Redesigning an antibody against HicB

The target is the bacterial protein HicB, possibly a single domain of it, and the starting binder is an antibody Fv. All structures and changes in binding described here come from computation, not experiment.

Target sequence: MNDMMQYKDYFGSIHYNDEDKIFYGQVEYIRSLISFEGEDVVSLRASFEEAIDDYLALCEEKGIEPEKPFKGSFNVRVGSQLHRQAALFAQRRGMNLNKLVTDALERYLKAESLENV

Starting design: VH: QVQLQQSGPRLVRPSQTLSLTCAISGDSKRSPRIYWSWIRQSPSRGLEWLGRTPFRFQRRNDYAVSVKSRITVNPDTSRNQFTLQLNSVTPEDTALYYCARAKFPSPIPRGATFDYWGQGTLVTVSS VL: QSALTQPASVSGSPGQSITISCTGTSSNNIGFYDVNWYQQHPDKAPKVLLYEVNKRPSGVSSRFSGSKSGNTASLTISGLQAEDQADYHCSSLDSDHLLVFGGGTKLTVL

Co-folded model of the target and the binder:
Amino acid sequence: MNDMMQYKDYFGSIHYNDEDKIFYGQVEYIRSLISFEGEDVVSLRASFEEAIDDYLALCEEKGIEPEKPFKGSFNVRVGSQLHRQAALFAQRRGMNLNKLVTDALERYLKAESLENV
Amino acid sequence: QVQLQQSGPRLVRPSQTLSLTCAISGDSKRSPRIYWSWIRQSPSRGLEWLGRTPFRFQRRNDYAVSVKSRITVNPDTSRNQFTLQLNSVTPEDTALYYCARAKFPSPIPRGATFDYWGQGTLVTVSS
Amino acid sequence: QSALTQPASVSGSPGQSITISCTGTSSNNIGFYDVNWYQQHPDKAPKVLLYEVNKRPSGVSSRFSGSKSGNTASLTISGLQAEDQADYHCSSLDSDHLLVFGGGTKLTVL
């Protein structure tokens, strides 16, 4: 997949449009639409960082919490059968469903990481 | 000067797909802060934003929650046009449909201005 | 539910000033976002009247002005003229940063 720019824990995508001879992107993994553009790598990076700084400054000025990527909460659809199985398993083990899902994800990601060693 | 010309059928039967096309002329440049949108209007609901496409920029489309399960907005860059598809229509989808250009004045989420509008297409959903 | 609230109708006489309000809800607070205004004459598409709360596009009379305070934006039309009789719509962002419109206000010039 494409590399992304990173700045202050935000991620910026990178694309090129040949008809307009322009590089462009947006901040990924948030609902807010924060976009940037540039005619070369230097100006694209500067536009990305400026957009994020402007966004954070606006949030501070208005007294609102800036949206952040990866807040540790997300929605999935796992089907009713798997949902029931997971909920009953967690109940029998004296754990909440969030903990079960966290453990499962950690184990899966750790196994994939060891495979690439 | 940008001009938006709409086309498509004015009568659609319930459960079918409403399809409209918006042709863009007079705009030789694009920006990642310009989106192409569909908006509808009815006496009971007023103006209702439906969705948008960034056209030829590789970003996600966004759709109103009320129609998200039924709507698709498709760009056609080769013909300089974009389409609305609204599936499984009911009589409550009867409305005057507009395409419009949305211009975001800032890279951050402040709002957008609809500065150019199509002529409107009255679509009736009836058996 | 994420709609902006406008009065359904407003009336005034030629030469008067009138104000049309646009109020967000508790779940859709427009104090954080720009508010735009659109004028719509019968059988015509809406036309941008004000953007970024109070900015006028080229060709829009200075009789039209806008303001925003807290969760309420206002469009003021001074020196009311017969040609101002139209529908007026506000727009902003909802809490998911998607675009929304107010219900619209019919202005009658008497």

Numbering is sequential along each chain. Antibody residues carry a VH or VL prefix, and unprefixed residues belong to HicB.

CDR-H1 and CDR-H2 lie against the target's strands around H15, Y24 and E37, and reach an acidic loop at E19 and D20. CDR-H3 pairs with the backbone of S35 and leans on the helix carrying Y55. VL meets K62 and I64, along with the loop at R31 and S32. Each mutant is compared with the reference, the best design so far, which at first is the starting design.

Mutant 1. The substitution is Q to W at position 58 of VH, where glutamine rests against H15 and makes backbone hydrogen bonds with H15 and Y24. The mutant ranks lower. Its pose is uncertain, but an indole may be too bulky to lie so close to these strands.

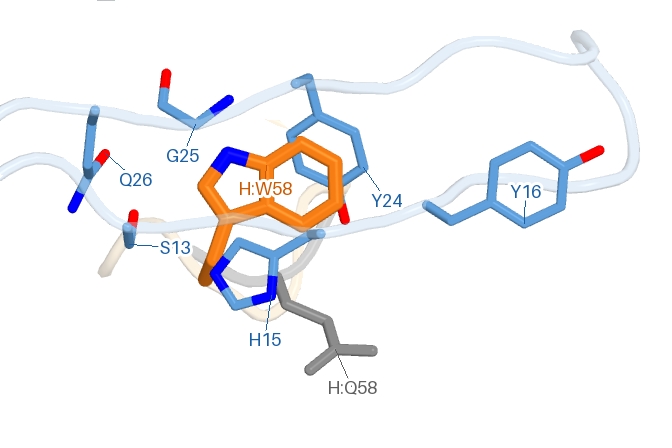
Q to W at VH 58 is overlaid on the reference pose near H15, Y24 and Q26, with the old side chain gray, the new one orange and target residues blue. In every panel, a dashed line is a polar contact in that particular model; the text follows the consensus of the predictions, so the two can differ.

Mutant 2. P to L at position 107 of VH comes with F to W at position 32 of VL. The proline shares a backbone hydrogen bond with S35, while the phenylalanine touches K62 and I64. Computed binding goes down. Either larger side chain might crowd its site, but neither is placed reliably and their effects cannot be separated.

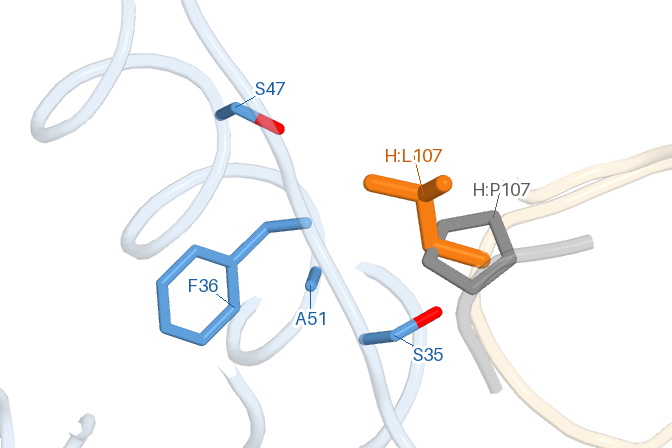
P to L at VH 107 is shown with S35, F36 and A51.

Mutant 3. R to H at position 56 of VH replaces an arginine that forms salt bridges with E19 and D20. The ranking hardly moves, so the reference stays. Histidine makes a backbone hydrogen bond with N17, and VH R30 picks up a salt bridge to E19, which may offset the loss.

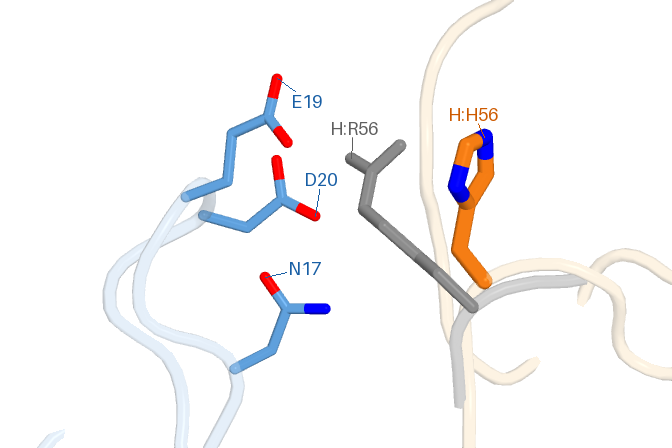
R to H at VH 56 appears beside N17, E19 and D20.

Mutant 4. I to T at position 108 of VH alters a CDR-H3 residue lying against D54, Y55 and L58 on the helix. It performs about equally in silico and is not kept. Threonine, also branched but smaller and polar, still touches Y55 and L58. Elsewhere, gains and losses may cancel: VH R30 reaches D20 and VH P109 reaches L33, while VL H97 loses its hydrogen bond to S32.

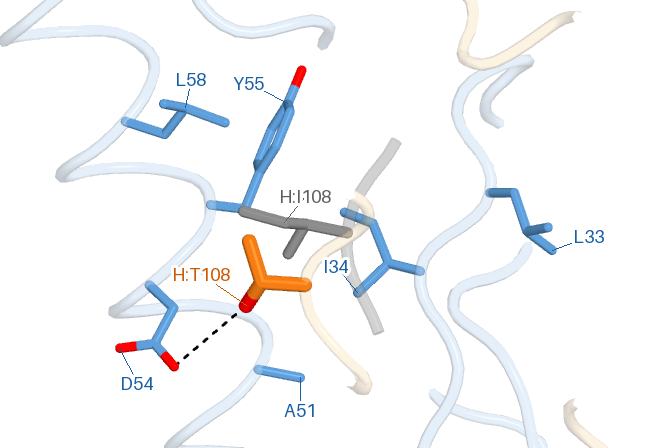
I to T at VH 108 is drawn with D54, Y55 and L58.

Mutant 5. Next is R to P at position 60 of VH, where arginine hydrogen-bonds to the backbone of R31. The calculation disfavors it. No dependable pose emerges, but proline cannot donate that bond and may also distort CDR-H2.

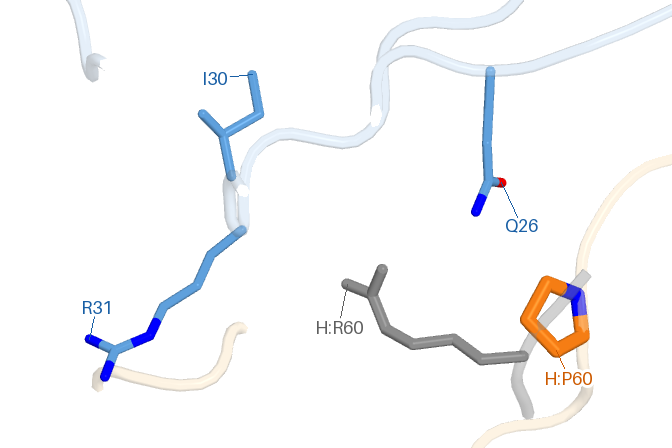
R to P at VH 60 is shown near Q26, I30 and R31.

Mutant 6. R to N at position 33 of VH exchanges the salt-bridge partner of E37 for a shorter, neutral residue. This is predicted to impair binding. The new contacts are unclear, though losing the charge pair is a plausible cause.

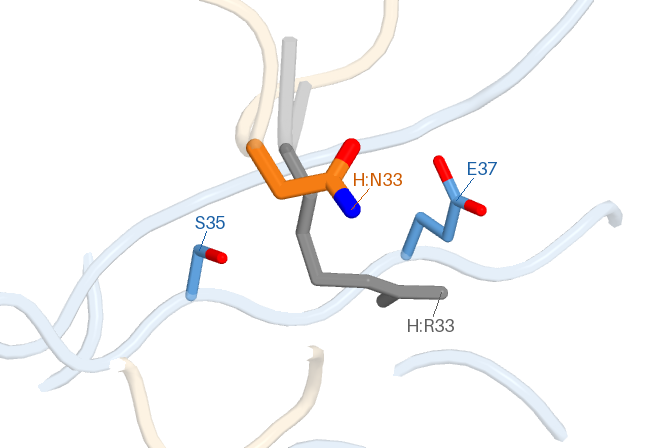
R to N at VH 33 appears with S35 and E37.

Mutant 7. S to D at position 31 of VH changes a serine that only grazes E37. The mutant underperforms in silico. The model cannot place the aspartate with confidence, but repulsion between neighboring carboxylates would fit the result.

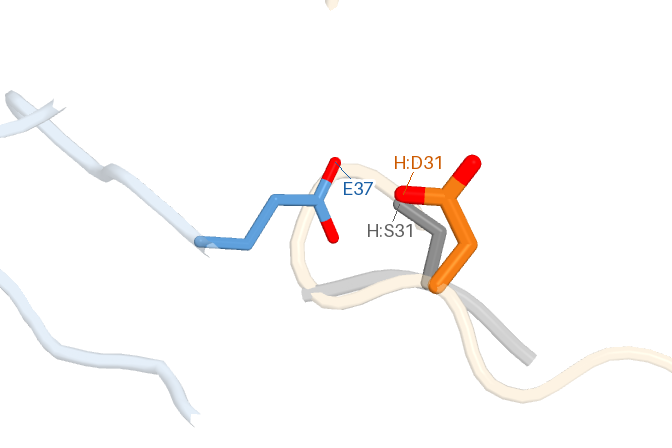
S to D at VH 31 is overlaid on the reference pose beside E37.

Mutant 8. R to G at position 56 of VH is paired with L to F at position 98 of VL. The arginine bridges to E19 and D20, and the leucine has no consistent target contact. Computed binding is essentially unchanged, and neither substitution is adopted. The geometry is unresolved, but the salt bridges seem dispensable unless the phenylalanine compensates.

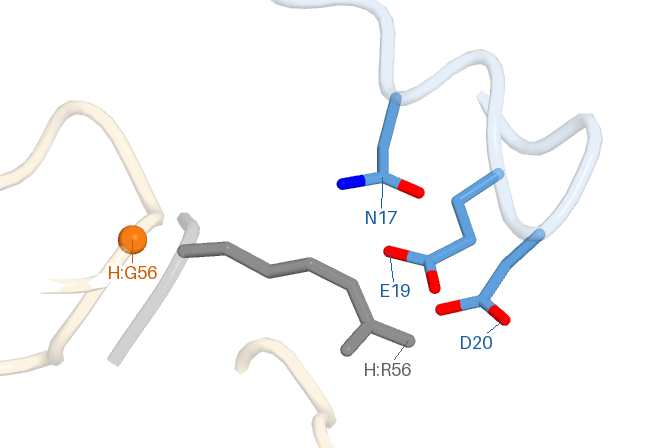
R to G at VH 56 is drawn with N17, E19 and D20.

Mutant 9. P to S at position 107 of VH revisits the residue that pairs with the backbone of S35, this time alone. It ranks below the reference. There is no reliable structure to inspect, but proline's ring may hold CDR-H3 in shape for that pairing, which neither serine nor leucine would do as well.

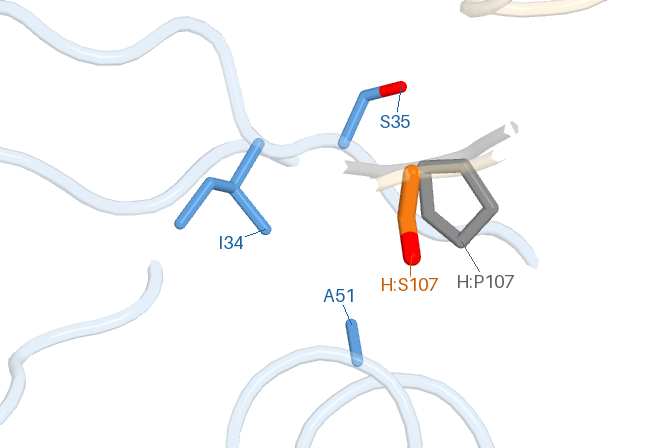
P to S at VH 107 is shown with I34, S35 and A51.

Mutant 10. VH receives both R to Y at position 30 and F to I at position 57. The arginine brushes D20, and the phenylalanine sits against N17 and Y24. The pair is disfavored by the calculation. Lost aromatic packing on Y24 could be responsible, although the pose is doubtful and either substitution may contribute.

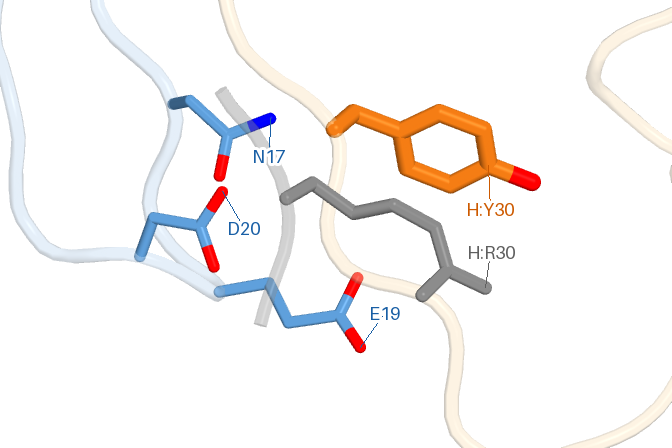
R to Y at VH 30 appears near N17, E19 and D20.

Mutant 11. P to I at position 32 of VH accompanies H to N at position 97 of VL. The proline touches Y24 and E37, while the histidine contacts and hydrogen-bonds to S32. The mutant ranks far higher and becomes the reference. Isoleucine lies across Y24, S35 and F36, and asparagine meets S32 and L33, hydrogen-bonding to the latter's backbone. Among other shifts, VH R33 gains a hydrogen bond to S35 and VH R59 loses one to G25. Fuller hydrophobic cover of the strands and an amide suited to exposed backbone may both help, but the credit cannot be divided.

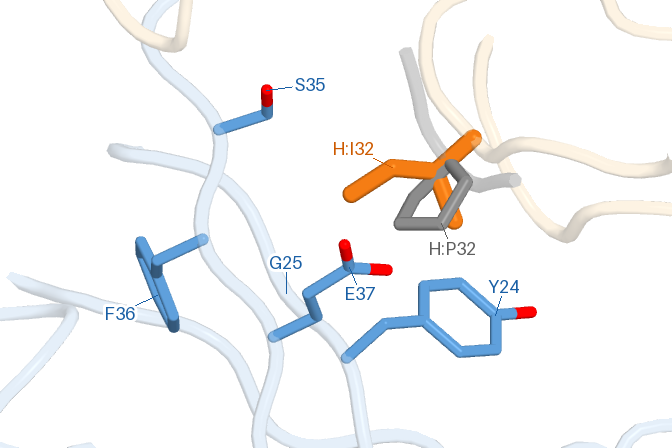
P to I at VH 32 is drawn with Y24, S35, F36 and E37.

Mutant 12. On this new reference, R to Y at position 56 of VH replaces the partner of E19 and D20. The calculation shows no real preference, and arginine stays. Tyrosine makes a backbone hydrogen bond with N17, and VH R59 stops packing against Q26. Positive charge at VH 56 again looks optional.

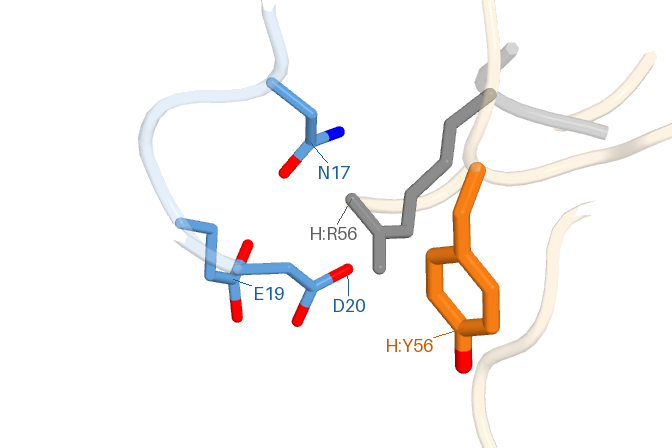
R to Y at VH 56 is shown beside N17, E19 and D20.

Mutant 13. G to M at position 31 of VL adds a side chain where glycine just skims K62. Computed binding goes down sharply. Methionine finds no lasting contact, while VL F32 loses L58, VH P109 loses I34 and VH R33 loses its bond to S35, although VH I32 gains E37. Glycine may permit a CDR-L1 shape that helps seat the wider interface.

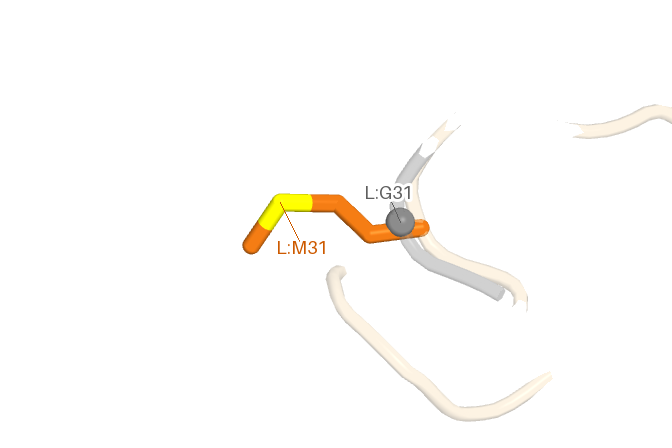
G to M at VL 31 appears with no target residue near enough to draw.

Mutant 14. F to Q at position 32 of VL replaces a ring that now rests on L58, K62 and I64. The mutant ranks far lower. Its placement is uncertain, but a polar amide is probably a poor match for leucine, isoleucine and the hydrocarbon stem of lysine.

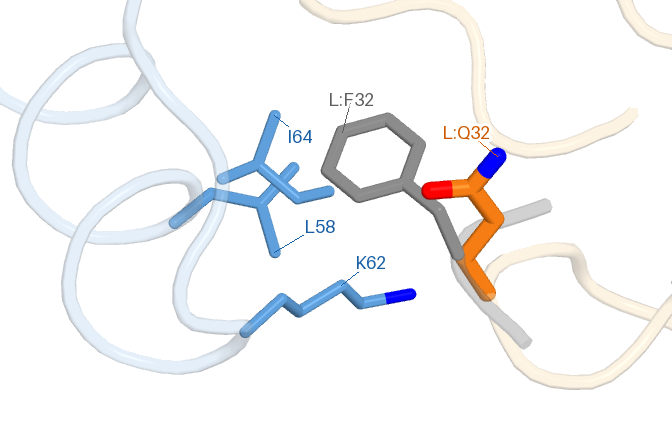
F to Q at VL 32 is drawn with L58, K62 and I64.

Mutant 15. D to G at position 96 of VL removes a side chain that lies against R31 and forms a salt bridge with it. This is predicted to improve binding, and the mutant becomes the reference. Glycine makes only glancing contact with R31, so the contacts do not explain the gain. Extra backbone freedom in CDR-L3 is one possibility.

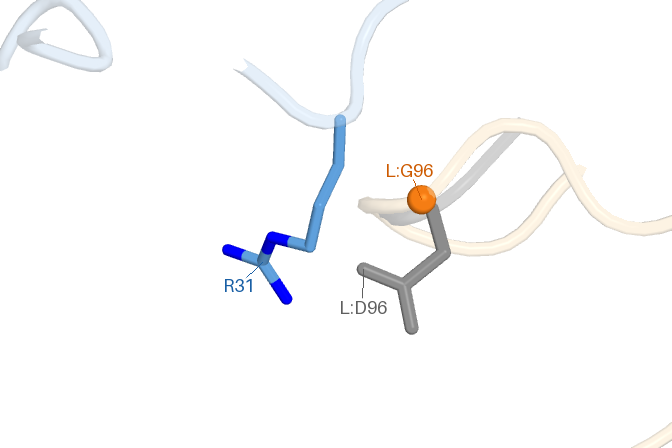
D to G at VL 96 is shown next to R31.

Mutant 16. I to V at position 108 of VH trims a side chain that currently touches D54 and Y55. It outperforms the reference in silico and is carried forward. Valine keeps those contacts and adds A51. A compact hydrophobic group may fit this helix more snugly. The similarly sized but polar threonine brings no gain in mutant 4, albeit on an earlier background.

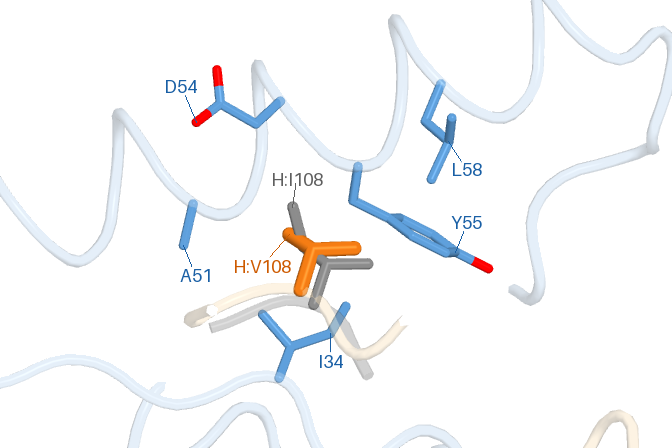
I to V at VH 108 appears with A51, D54 and Y55.

Mutant 17. R to Y at position 56 of VH returns on the updated reference, where arginine hydrogen-bonds to N17 and bridges to E19 and D20. The two rank about level, so the reference stands. Tyrosine hydrogen-bonds to D20 and meets Y24 through packing and a backbone hydrogen bond. VH F57 shifts from N17 toward H15, G25 and Q26, while VH Q58 lets go of H15, apparently an even trade.

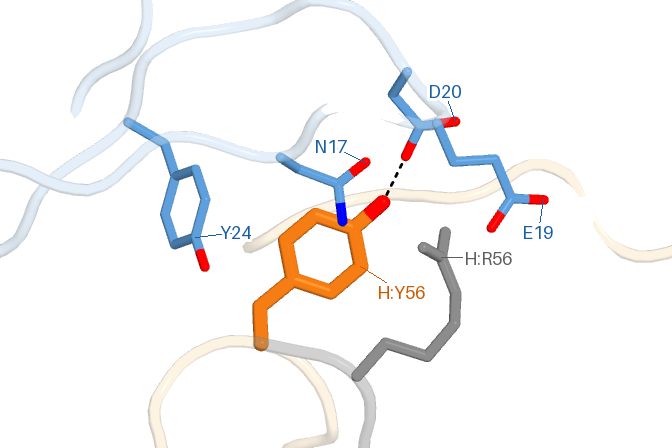
R to Y at VH 56 is drawn with N17, E19, D20 and Y24.

The best design overall is mutant 16. Its VH carries P to I at position 32 and I to V at position 108, and its VL carries D to G at position 96 and H to N at position 97. It ranks far above the start, and its interface is modelled with moderate confidence.

Final design: VH: QVQLQQSGPRLVRPSQTLSLTCAISGDSKRSIRIYWSWIRQSPSRGLEWLGRTPFRFQRRNDYAVSVKSRITVNPDTSRNQFTLQLNSVTPEDTALYYCARAKFPSPVPRGATFDYWGQGTLVTVSS VL: QSALTQPASVSGSPGQSITISCTGTSSNNIGFYDVNWYQQHPDKAPKVLLYEVNKRPSGVSSRFSGSKSGNTASLTISGLQAEDQADYHCSSLDSGNLLVFGGGTKLTVL

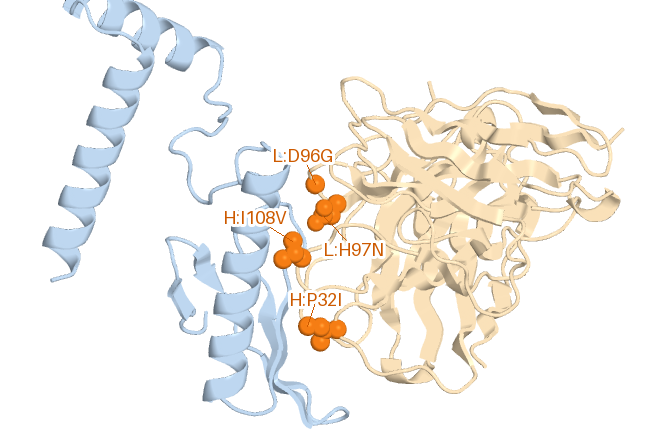
The final complex has HicB in pale blue and the antibody in pale orange, with side chains that differ from the start as orange spheres.

For HicB, the predictions favor well-sized hydrophobic groups along the helix: phenylalanine at VL 32 against L58, K62 and nearby I64, and valine at VH 108 against A51, D54 and Y55. On the strands and adjoining loop, they favor isoleucine at VH 32 together with asparagine at VL 97. They also favor keeping VH R33 opposite E37, and VH Q58, VH R60 and VH P107, all of which make hydrogen bonds involving backbone. Glycine is preferred at VL 31 and VL 96.

The calculations argue against bulk at VL 31 or VH 58, a polar replacement for VL F32, an acid at VH 31 beside E37, and proline at VH 60. Modelled salt bridges vary in value: the arginine at VH 33 appears useful, the one at VH 56 is replaceable, and the design ranks higher without the aspartate at VL 96.